Minibinder design against mouse prostatic spermine-binding protein

The starting design is a 94-residue minibinder, built from strands, loops and a helix, that finds no well-defined position on its target, the jacalin-type lectin domain of mouse prostatic spermine-binding protein. Every structure and effect described here is computed, and none comes from measurement.

Target sequence: NVLGNAAGKYFYVQGEDQGQLKGMRIFLSVFKFIKGFQLQFGSNWTDVYGTRSDNFIDFLLEDGEHVIKVEGSAVICLTSLTFTTNKGRVATFGVRRGRYFSDTGGSDKHLVTVNGMHAPGLCVRGIGFKWGN

Starting design: GEVEVEERELPPARPRDPDRIVEVRLRDPDGRRTTASLAIRGNRALVLFDNLRWFSFRLDRRGRLRLQPGSTRLDRSSPVMRAVLRVARRRAQQ

Predicted structure:
Amino acid sequence: NVLGNAAGKYFYVQGEDQGQLKGMRIFLSVFKFIKGFQLQFGSNWTDVYGTRSDNFIDFLLEDGEHVIKVEGSAVICLTSLTFTTNKGRVATFGVRRGRYFSDTGGSDKHLVTVNGMHAPGLCVRGIGFKWGN
Amino acid sequence: GEVEVEERELPPARPRDPDRIVEVRLRDPDGRRTTASLAIRGNRALVLFDNLRWFSFRLDRRGRLRLQPGSTRLDRSSPVMRAVLRVARRRAQQ
């Protein structure tokens, strides 16, 4: 289920067959929208969803560390994402504005991959989460 | 007829937030509805419409909106576009 905006070009981030989710790279605009992102599975980075920018931040997971909750916010673009891990780490990208959303897989589940809606060349518009064991 | 415009500026994300976000709802005389979001920082503005068209501007020293590279092609003859640009110009000057 896609949170934020349900309009745009749909994407599903492929990479689960390359290994476990190891991290993410979040590209931010000067206006602090989520401009784009890519995920790392095993040793491989996926394609960029949204678009690249020179202003990016990596969030790399430690061994045995998994994302267990994601929060975010959106106007026409996503404006923030916050990841919480099983090791108590919390990382926030962007600035919370607009419509708030949160998701979790419940007991004993962690983030496997994401899907969403993007405006290619501009920003990420919506995001959904696949939770698994 | 005229384009109806409703503006809603979102609360600042923090004290002294340099970024202003304005949601704009527009209705043309035919009843067609359009939404846009404006993100404003200093003399810069980004306008994104719900149909994925987007425009990046810089307000120059004479108060004119200067379209930046990479933007969607601008149709200044559109009444909806003119209404959004009027909002963007006014908000960027504040």
């Amino acid at each position: 289920n896609v949170l934020g905006n349900a309009a745009g070009k749909y994407f599903y981030v492929q990479g689960e067959d390359q290994g476990q989710l190891k991290g993410m790279r979040i590209f931010l605009s000067v206006f602090k929208f989520i401009k784009g992102f890519q995920l790392q599975f095993g040793s491989n980075w996926t394609d960029v969803y949204g678009t690249r920018s020179d202003n990016f931040i990596d969030f790399l997971l430690e061994d045995g560390e998994h994302v267990i909750k994601v929060e975010g916010s959106a106007v026409i673009c996503l404006t923030s994402l916050t990841f919480t891990t099983n090791k108590g780490r919390v990382a926030t990208f962007g600035v919370r504005r607009g419509r708030y959303f949160s998701d979790t897989g419940g007991s004993d589940k962690h983030l496997v991959t994401v899907n969403g809606m993007h405006a290619p060349g501009l920003c990420v518009r919506g995001i959904g989460f696949k939770w698994g064991n | 007829g005229e384009v109806e415009v409703e503006e809603r500026e979102l609360p600042p994300a923090r004290p002294r937030d340099p970024d202003r976000i304005v949601e704009v709802r527009l209705r043309d005389p035919d009843g067609r509805r359009t939404t846009a979001s404006l993100a404003i920082r200093g003399n810069r503005a980004l306008v994104l419409f719900d149909n994925l068209r987007w425009f990046s501007f810089r307000l120059d020293r004479r108060g004119r909106l200067r379209l930046q590279p990479g933007s969607t092609r601008l149709d200044r003859s559109s009444p909806v576009m003119r209404a959004v640009l009027r909002v963007a110009r006014r908000r960027a000057q504040q």

Each step applies a set of swaps to the parent sequence, meaning the best design up to that point. Target residues are marked as such, and all others belong to the binder.

Step 1. L46→V/R53→T places β-branched side chains on strands 4 and 5, at positions with no assignable contacts. The pair is predicted to be neutral. Valine and threonine generally suit strands, but the binder remains unplaced and the parent sequence stays.

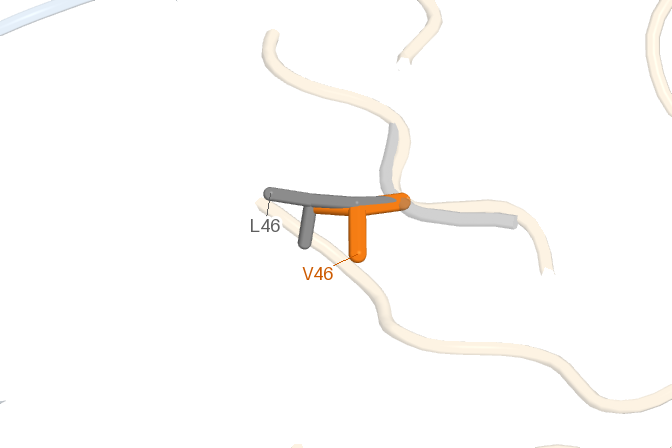
L46→V, with the old binder laid onto the new pose; old side chains are gray, new ones orange and target residues blue, though none is near enough to draw here. Throughout, dashed lines are the polar contacts of just the one model drawn; the text counts only contacts that most of the models share.

Step 2. I21→W/R41→F/L46→I adds aromatics to strands 2 and 3 and reshapes a side chain on strand 4, none with known partners. This is predicted to be neutral and is dropped. Extra aromatic surface at these sites is apparently not enough to define a binding mode.

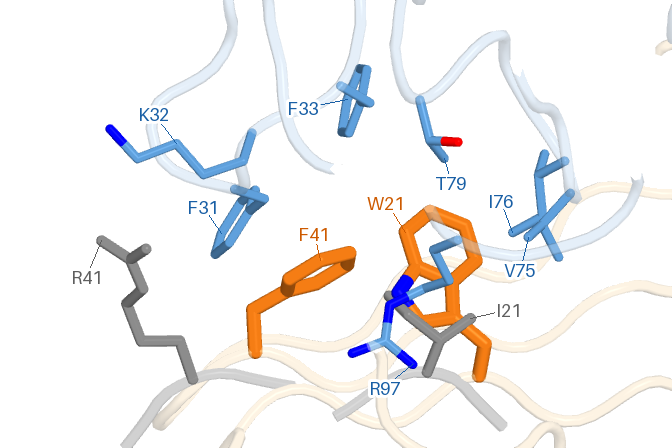
I21→W/R41→F with target F31, K32, F33, V75, I76 and R97.

Step 3. R41→L/A45→W/L48→V removes a charge from strand 3 and redistributes bulk along strand 4, with no established contacts at stake. The predicted effect is neutral. The more hydrophobic binder still has no reliable placement, and the swaps are not kept.

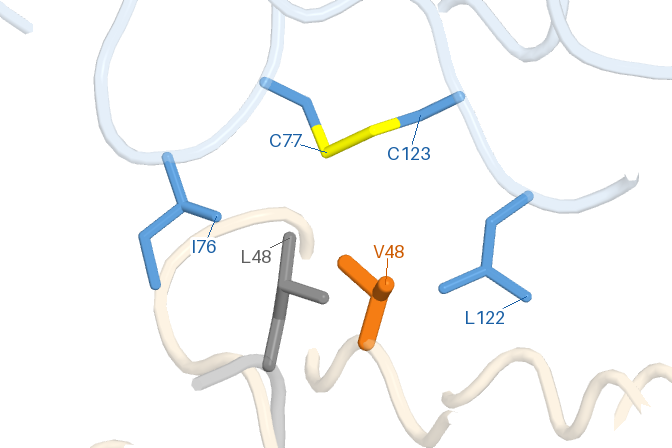
L48→V with target I76, C77, L122 and C123.

Step 4. R14→W/A36→L/F49→R changes a loop, strand 3 and strand 4 of the unplaced binder. The set is predicted to be neutral, so the parent sequence stands. There are no dependable contacts to interpret.

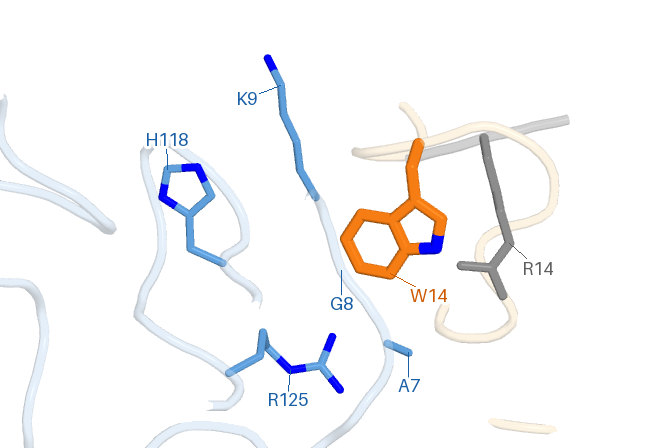
R14→W with target A7, G8, K9, H118 and R125, the old binder laid onto the new pose.

Step 5. P18→R/V84→I replaces a loop proline and slightly enlarges a helix residue, neither with a defined partner. These swaps are predicted to be neutral and are set aside. The binder's position is as uncertain as before.

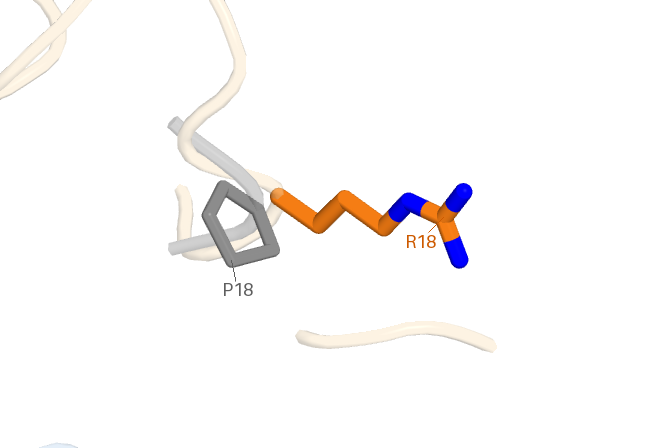
P18→R, with no target residue near enough to draw.

Step 6. P11→D/S56→E/A92→L puts acids on strands 1 and 5 and a leucine on the helix, again with no earlier contacts to compare. The set is predicted to be strongly beneficial and becomes the parent sequence. The binder now docks, laying its strands against target F31, F33, V75, I76 and L122. D11 rests against target V75 and R97, forms a salt bridge and a backbone hydrogen bond with that arginine, and hydrogen-bonds to the backbone of target G98. E56 only grazes target F31, and L92 makes no lasting contact. D11 is the likeliest contributor, since aspartate offers a negative charge and a backbone NH that proline lacks, but its effect is not isolated.

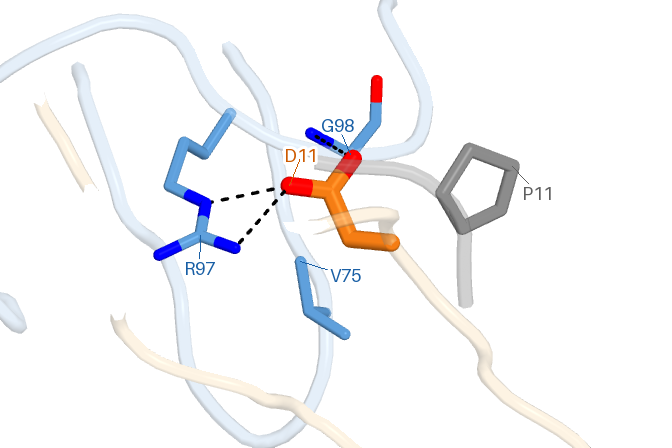
P11→D with target V75, R97 and G98, the old binder laid onto the new pose.

Step 7. I21→L/A39→M/W54→L alters three interface residues. I21 lies against target V75, I76 and R97, and A39 against target F31. W54 covers target G121 and L122 and hydrogen-bonds to the backbone of target P120. The swaps are predicted to destabilize the complex greatly and are discarded. No clear docking remains. Leucine cannot replace the hydrogen bond of the indole ring, and methionine may crowd target F31, so either could be responsible.

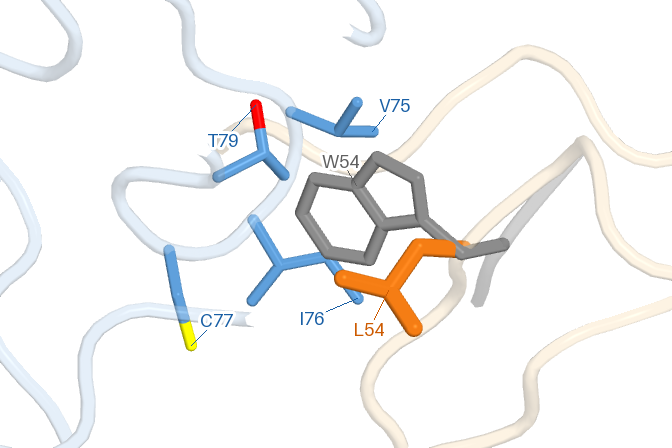
W54→L with target V75, I76, C77 and T79, the old binder laid onto the new pose.

Step 8. P18→D/D19→L/L46→V changes two loop neighbors and strand 4. P18 has no steady partner, the D19 backbone hydrogen-bonds to target R97, and L46 touches target F31, F33 and L122. The set is predicted to be deleterious, with some doubt, and is not kept. D18 pairs with target K32, and L19 reaches target F31 while keeping the backbone bond. However, V46 loses target F33, and D11 loses its salt bridge and its bond to target G98. These losses may outweigh the gains.

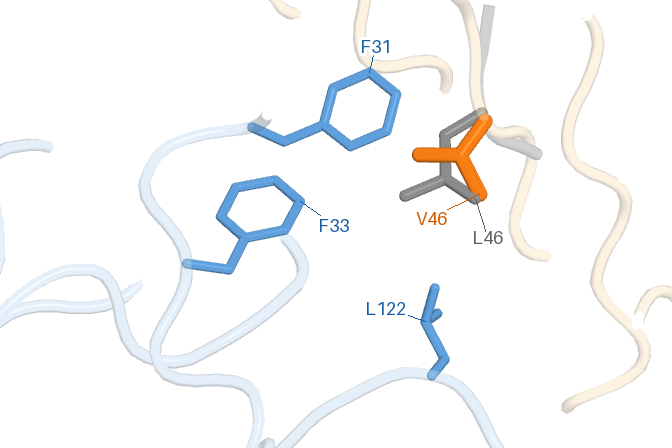
L46→V with target F31, F33 and L122.

Step 9. A45→W/W54→I enlarges a strand 4 residue that just brushes target F31 and replaces the tryptophan lying on target P120, G121 and L122. The pair is predicted to be strongly deleterious, and the parent sequence stays. The binder loses its defined position, perhaps because isoleucine lacks the flat ring and hydrogen-bond donor, or because position 45 has no room for tryptophan.

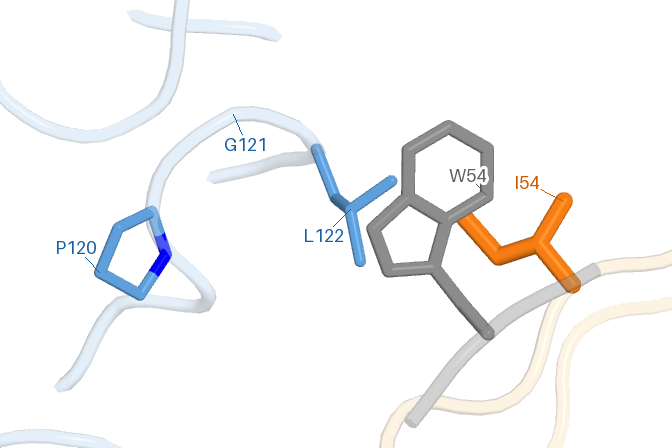
W54→I with target P120, G121 and L122.

Step 10. L10→V/L46→V/A88→I shortens L10 on strand 1, which touches target V75, and L46, which touches target F31, F33 and L122. A88 on the helix has no regular contact. The combination is predicted to be neutral and is not carried forward. V10 lets go of target V75, and V46 of target F33, but I21 and A39 now reach that phenylalanine. D19 also takes over from D11 in the salt bridge to target R97. Neighbors seem able to compensate for a modest loss of bulk.

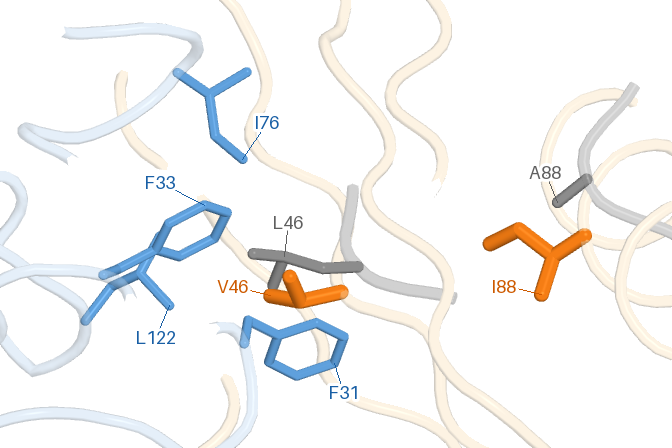
L46→V/A88→I with target F31, F33, I76 and L122.

Step 11. R14→E/L48→M/L52→S reverses the charge of a loop arginine lying against target R97. It also replaces L48, which touches target I76, A119, L122 and R125, and L52 on strand 5, which touches target G8 and K9. The set is predicted to destabilize the complex severely and is dropped. Although glutamate looks like a natural partner for target R97, no settled binding mode survives. Lost arginine packing or lost leucine contacts could explain this.

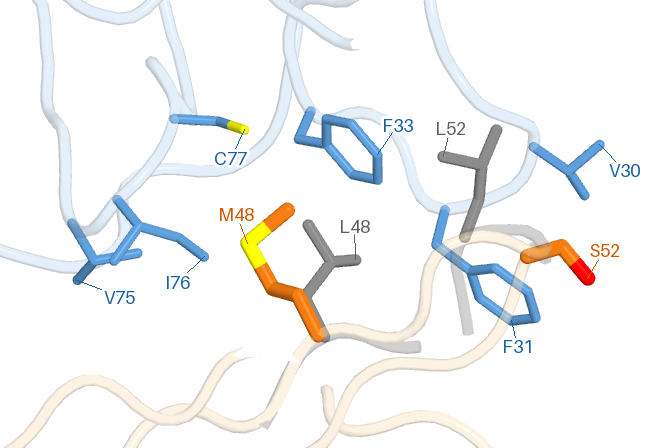
L48→M/L52→S with target V30, F31, F33, V75, I76 and C77, the old binder laid onto the new pose.

Step 12. D11→W/R41→D/W54→Q replaces the aspartate bonded to target R97 and G98, an arginine resting on target F31, and the tryptophan at target P120, G121 and L122. The predicted effect is strongly deleterious, leaving the parent sequence in place. The binder no longer docks reliably, plausibly because two separate anchors disappear together.

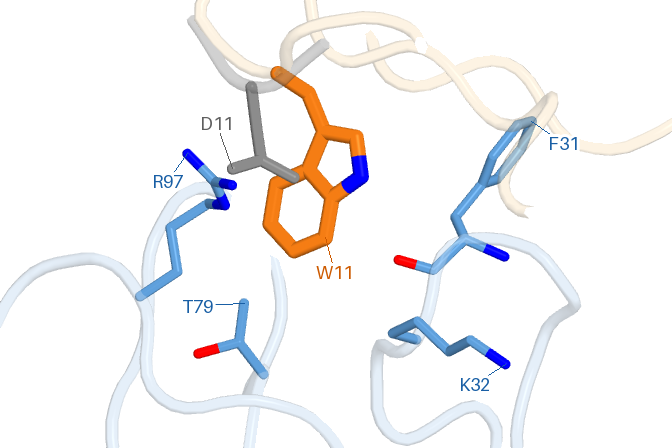
D11→W with target F31, K32, T79 and R97, the old binder laid onto the new pose.

Step 13. P12→Y/R41→V/L48→W changes a loop proline that skims target R97, the arginine on target F31, and the leucine among target I76, A119, L122 and R125. The swaps are predicted to be deleterious, though not with certainty, and are not kept. The binder shifts, with Y12 on target R97, V41 on target V30 and F31, and W48 on target V75 and I76. D11 loses its salt bridge and its bond to target G98, while D19 gains a salt bridge to target R97. Tryptophan may be too large for the leucine's site.

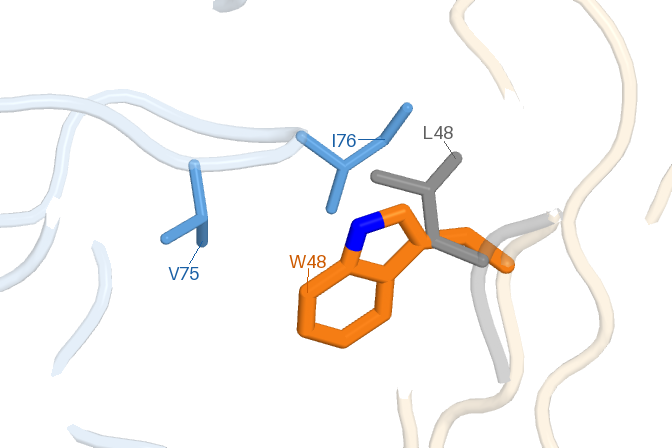
L48→W with target V75 and I76, the old binder laid onto the new pose.

Step 14. A13→P/R53→S/T72→N changes two loop residues and one on strand 5, none in steady contact with the target. The set is predicted to be strongly deleterious and is discarded. Defined docking is lost, which the contacts do not explain. One possibility is that proline distorts the loop between D11 and R14.

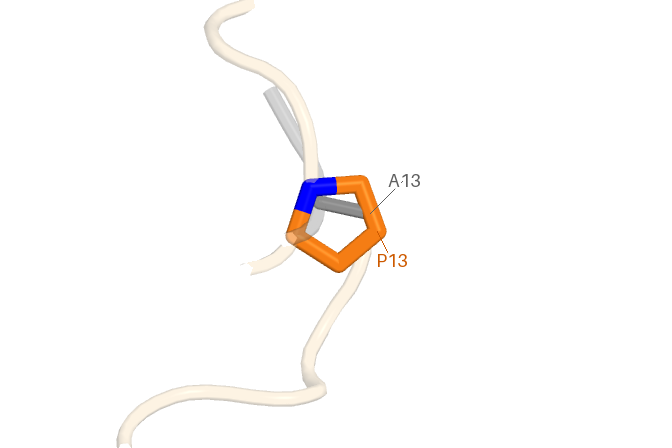
A13→P, with the old binder laid onto the new pose and no target residue near enough to draw.

Step 15. R16→N/D19→L removes two loop charges. R16 has no lasting contact, and D19 meets target R97 through a backbone hydrogen bond. The pair is predicted to stabilize the complex greatly and becomes the parent sequence. L19 keeps that bond and settles against target F31, F33 and R97. A39, R41 and R44 gain contacts with target F33, K32 and F31 respectively, although some packing on target V75 and R97 is lost elsewhere. Leucine probably suits this aromatic patch better than a carboxylate. The same swap appears in the probably deleterious step 8, so any benefit seems to depend on its companions, and N16 may contribute.

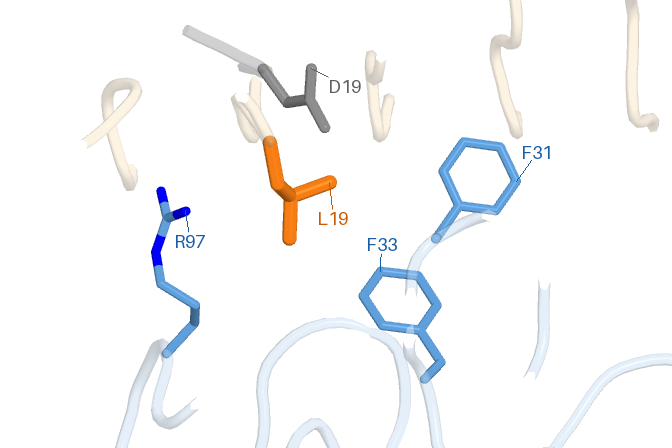
D19→L with target F31, F33 and R97.

Step 16. E23→Q/T72→N/R73→P changes one residue on strand 2 and two in a loop, all without persistent target contacts. The set is predicted to be slightly beneficial and is carried forward. The new residues also stay off the target, and I21 loses its contact with target I76. The interface offers no explanation for the small gain.

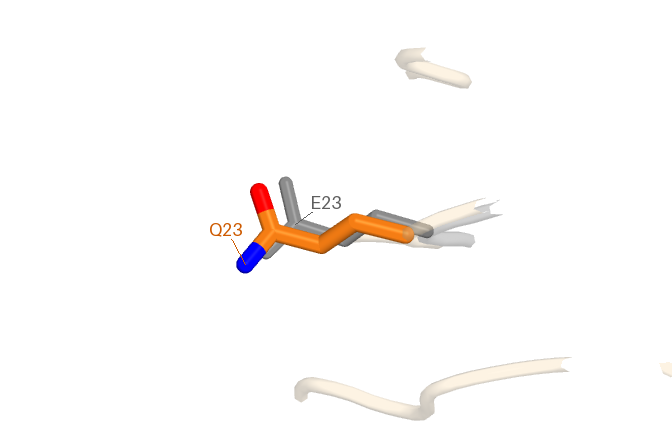
E23→Q, with no target residue near enough to draw.

Step 17. R14→W/A39→E/W54→L affects three parts of the interface. R14 lies on target R97 and hydrogen-bonds to the backbone of target R96, A39 sits against target F31 and F33, and W54 holds target P120, G121 and L122. The swaps are predicted to destabilize the complex sharply and are dropped. The binder has no dependable position. A charge beside the two phenylalanines is probably costly, and the loss of W54 or R14 may add to the damage.

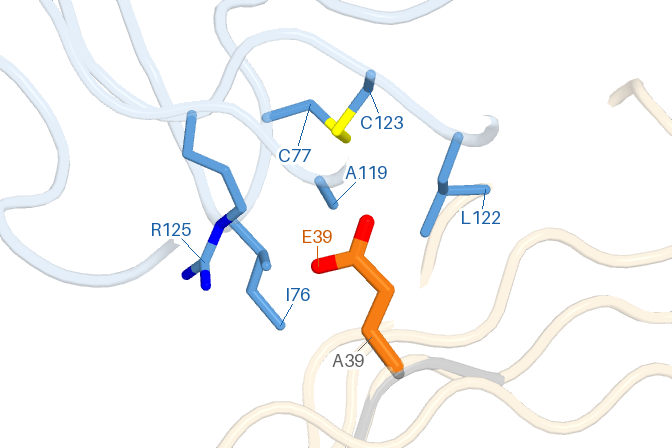
A39→E with target I76, C77, A119, L122, C123 and R125, the old binder laid onto the new pose.

Step 18. R41→D/L48→F/L52→H replaces R41, which touches target F31 and the like-charged target K32, together with L48, now on target I76, and L52, on target G8. The result is predicted to be neutral, and the parent sequence stays. D41 retains target F31, F48 reaches target I76, L122 and R125, and N51 takes over target G8 as H52 loses contact. Meanwhile L46 loses target F33 and W54 loses its hydrogen bond. Broader packing at position 48 and relief of charge repulsion may roughly offset those losses.

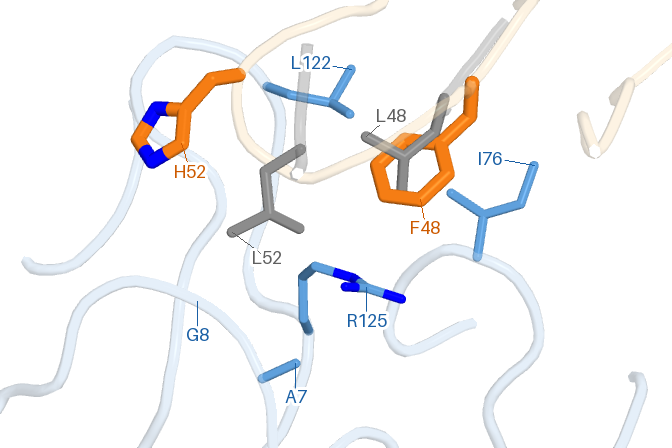
L48→F/L52→H with target A7, G8, I76, L122 and R125.

The best design is the one from step 16, carrying P11→D/R16→N/D19→L/E23→Q/S56→E/T72→N/R73→P/A92→L. It has a confidently modelled interface and is predicted to form a far more stable complex than the starting design.

Final design: GEVEVEERELDPARPNDPLRIVQVRLRDPDGRRTTASLAIRGNRALVLFDNLRWFEFRLDRRGRLRLQPGSNPLDRSSPVMRAVLRVARRRLQQ

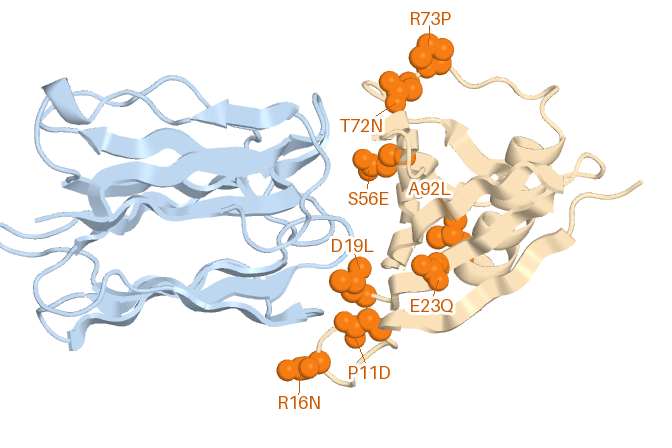
The whole final complex, with the target pale blue, the binder pale orange and the side chains that differ from the start as orange spheres.

The predictions favor a binder that combines polar bonds around target R97 with hydrophobic cover over the neighboring patches. On the polar side, they favor aspartate at position 11, which bonds to target R97 and G98. D17 adds a salt bridge to the same arginine, the backbones of P12 and L19 hydrogen-bond to it, and R14 lies against it despite the shared charge.

Over target F31 and F33, they favor small to medium nonpolar side chains: leucine at 19 and 46 and alanine at 39. I21 and L48 extend this surface to target V75 and I76. At position 54 they favor tryptophan, which provides both a hydrogen bond to target P120 and a broad ring over target G121 and L122. Every set that replaces it loses the docking, although it is never swapped alone.

Valine at 46, aspartate at 41 and phenylalanine at 48 are tolerated in some combinations. With the caution that all swaps come in groups, the predictions argue against replacing D11, R14 or W54, adding bulk or charge at 39, placing tryptophan at 45 or 48, and putting proline at 13 in the loop that meets target R97.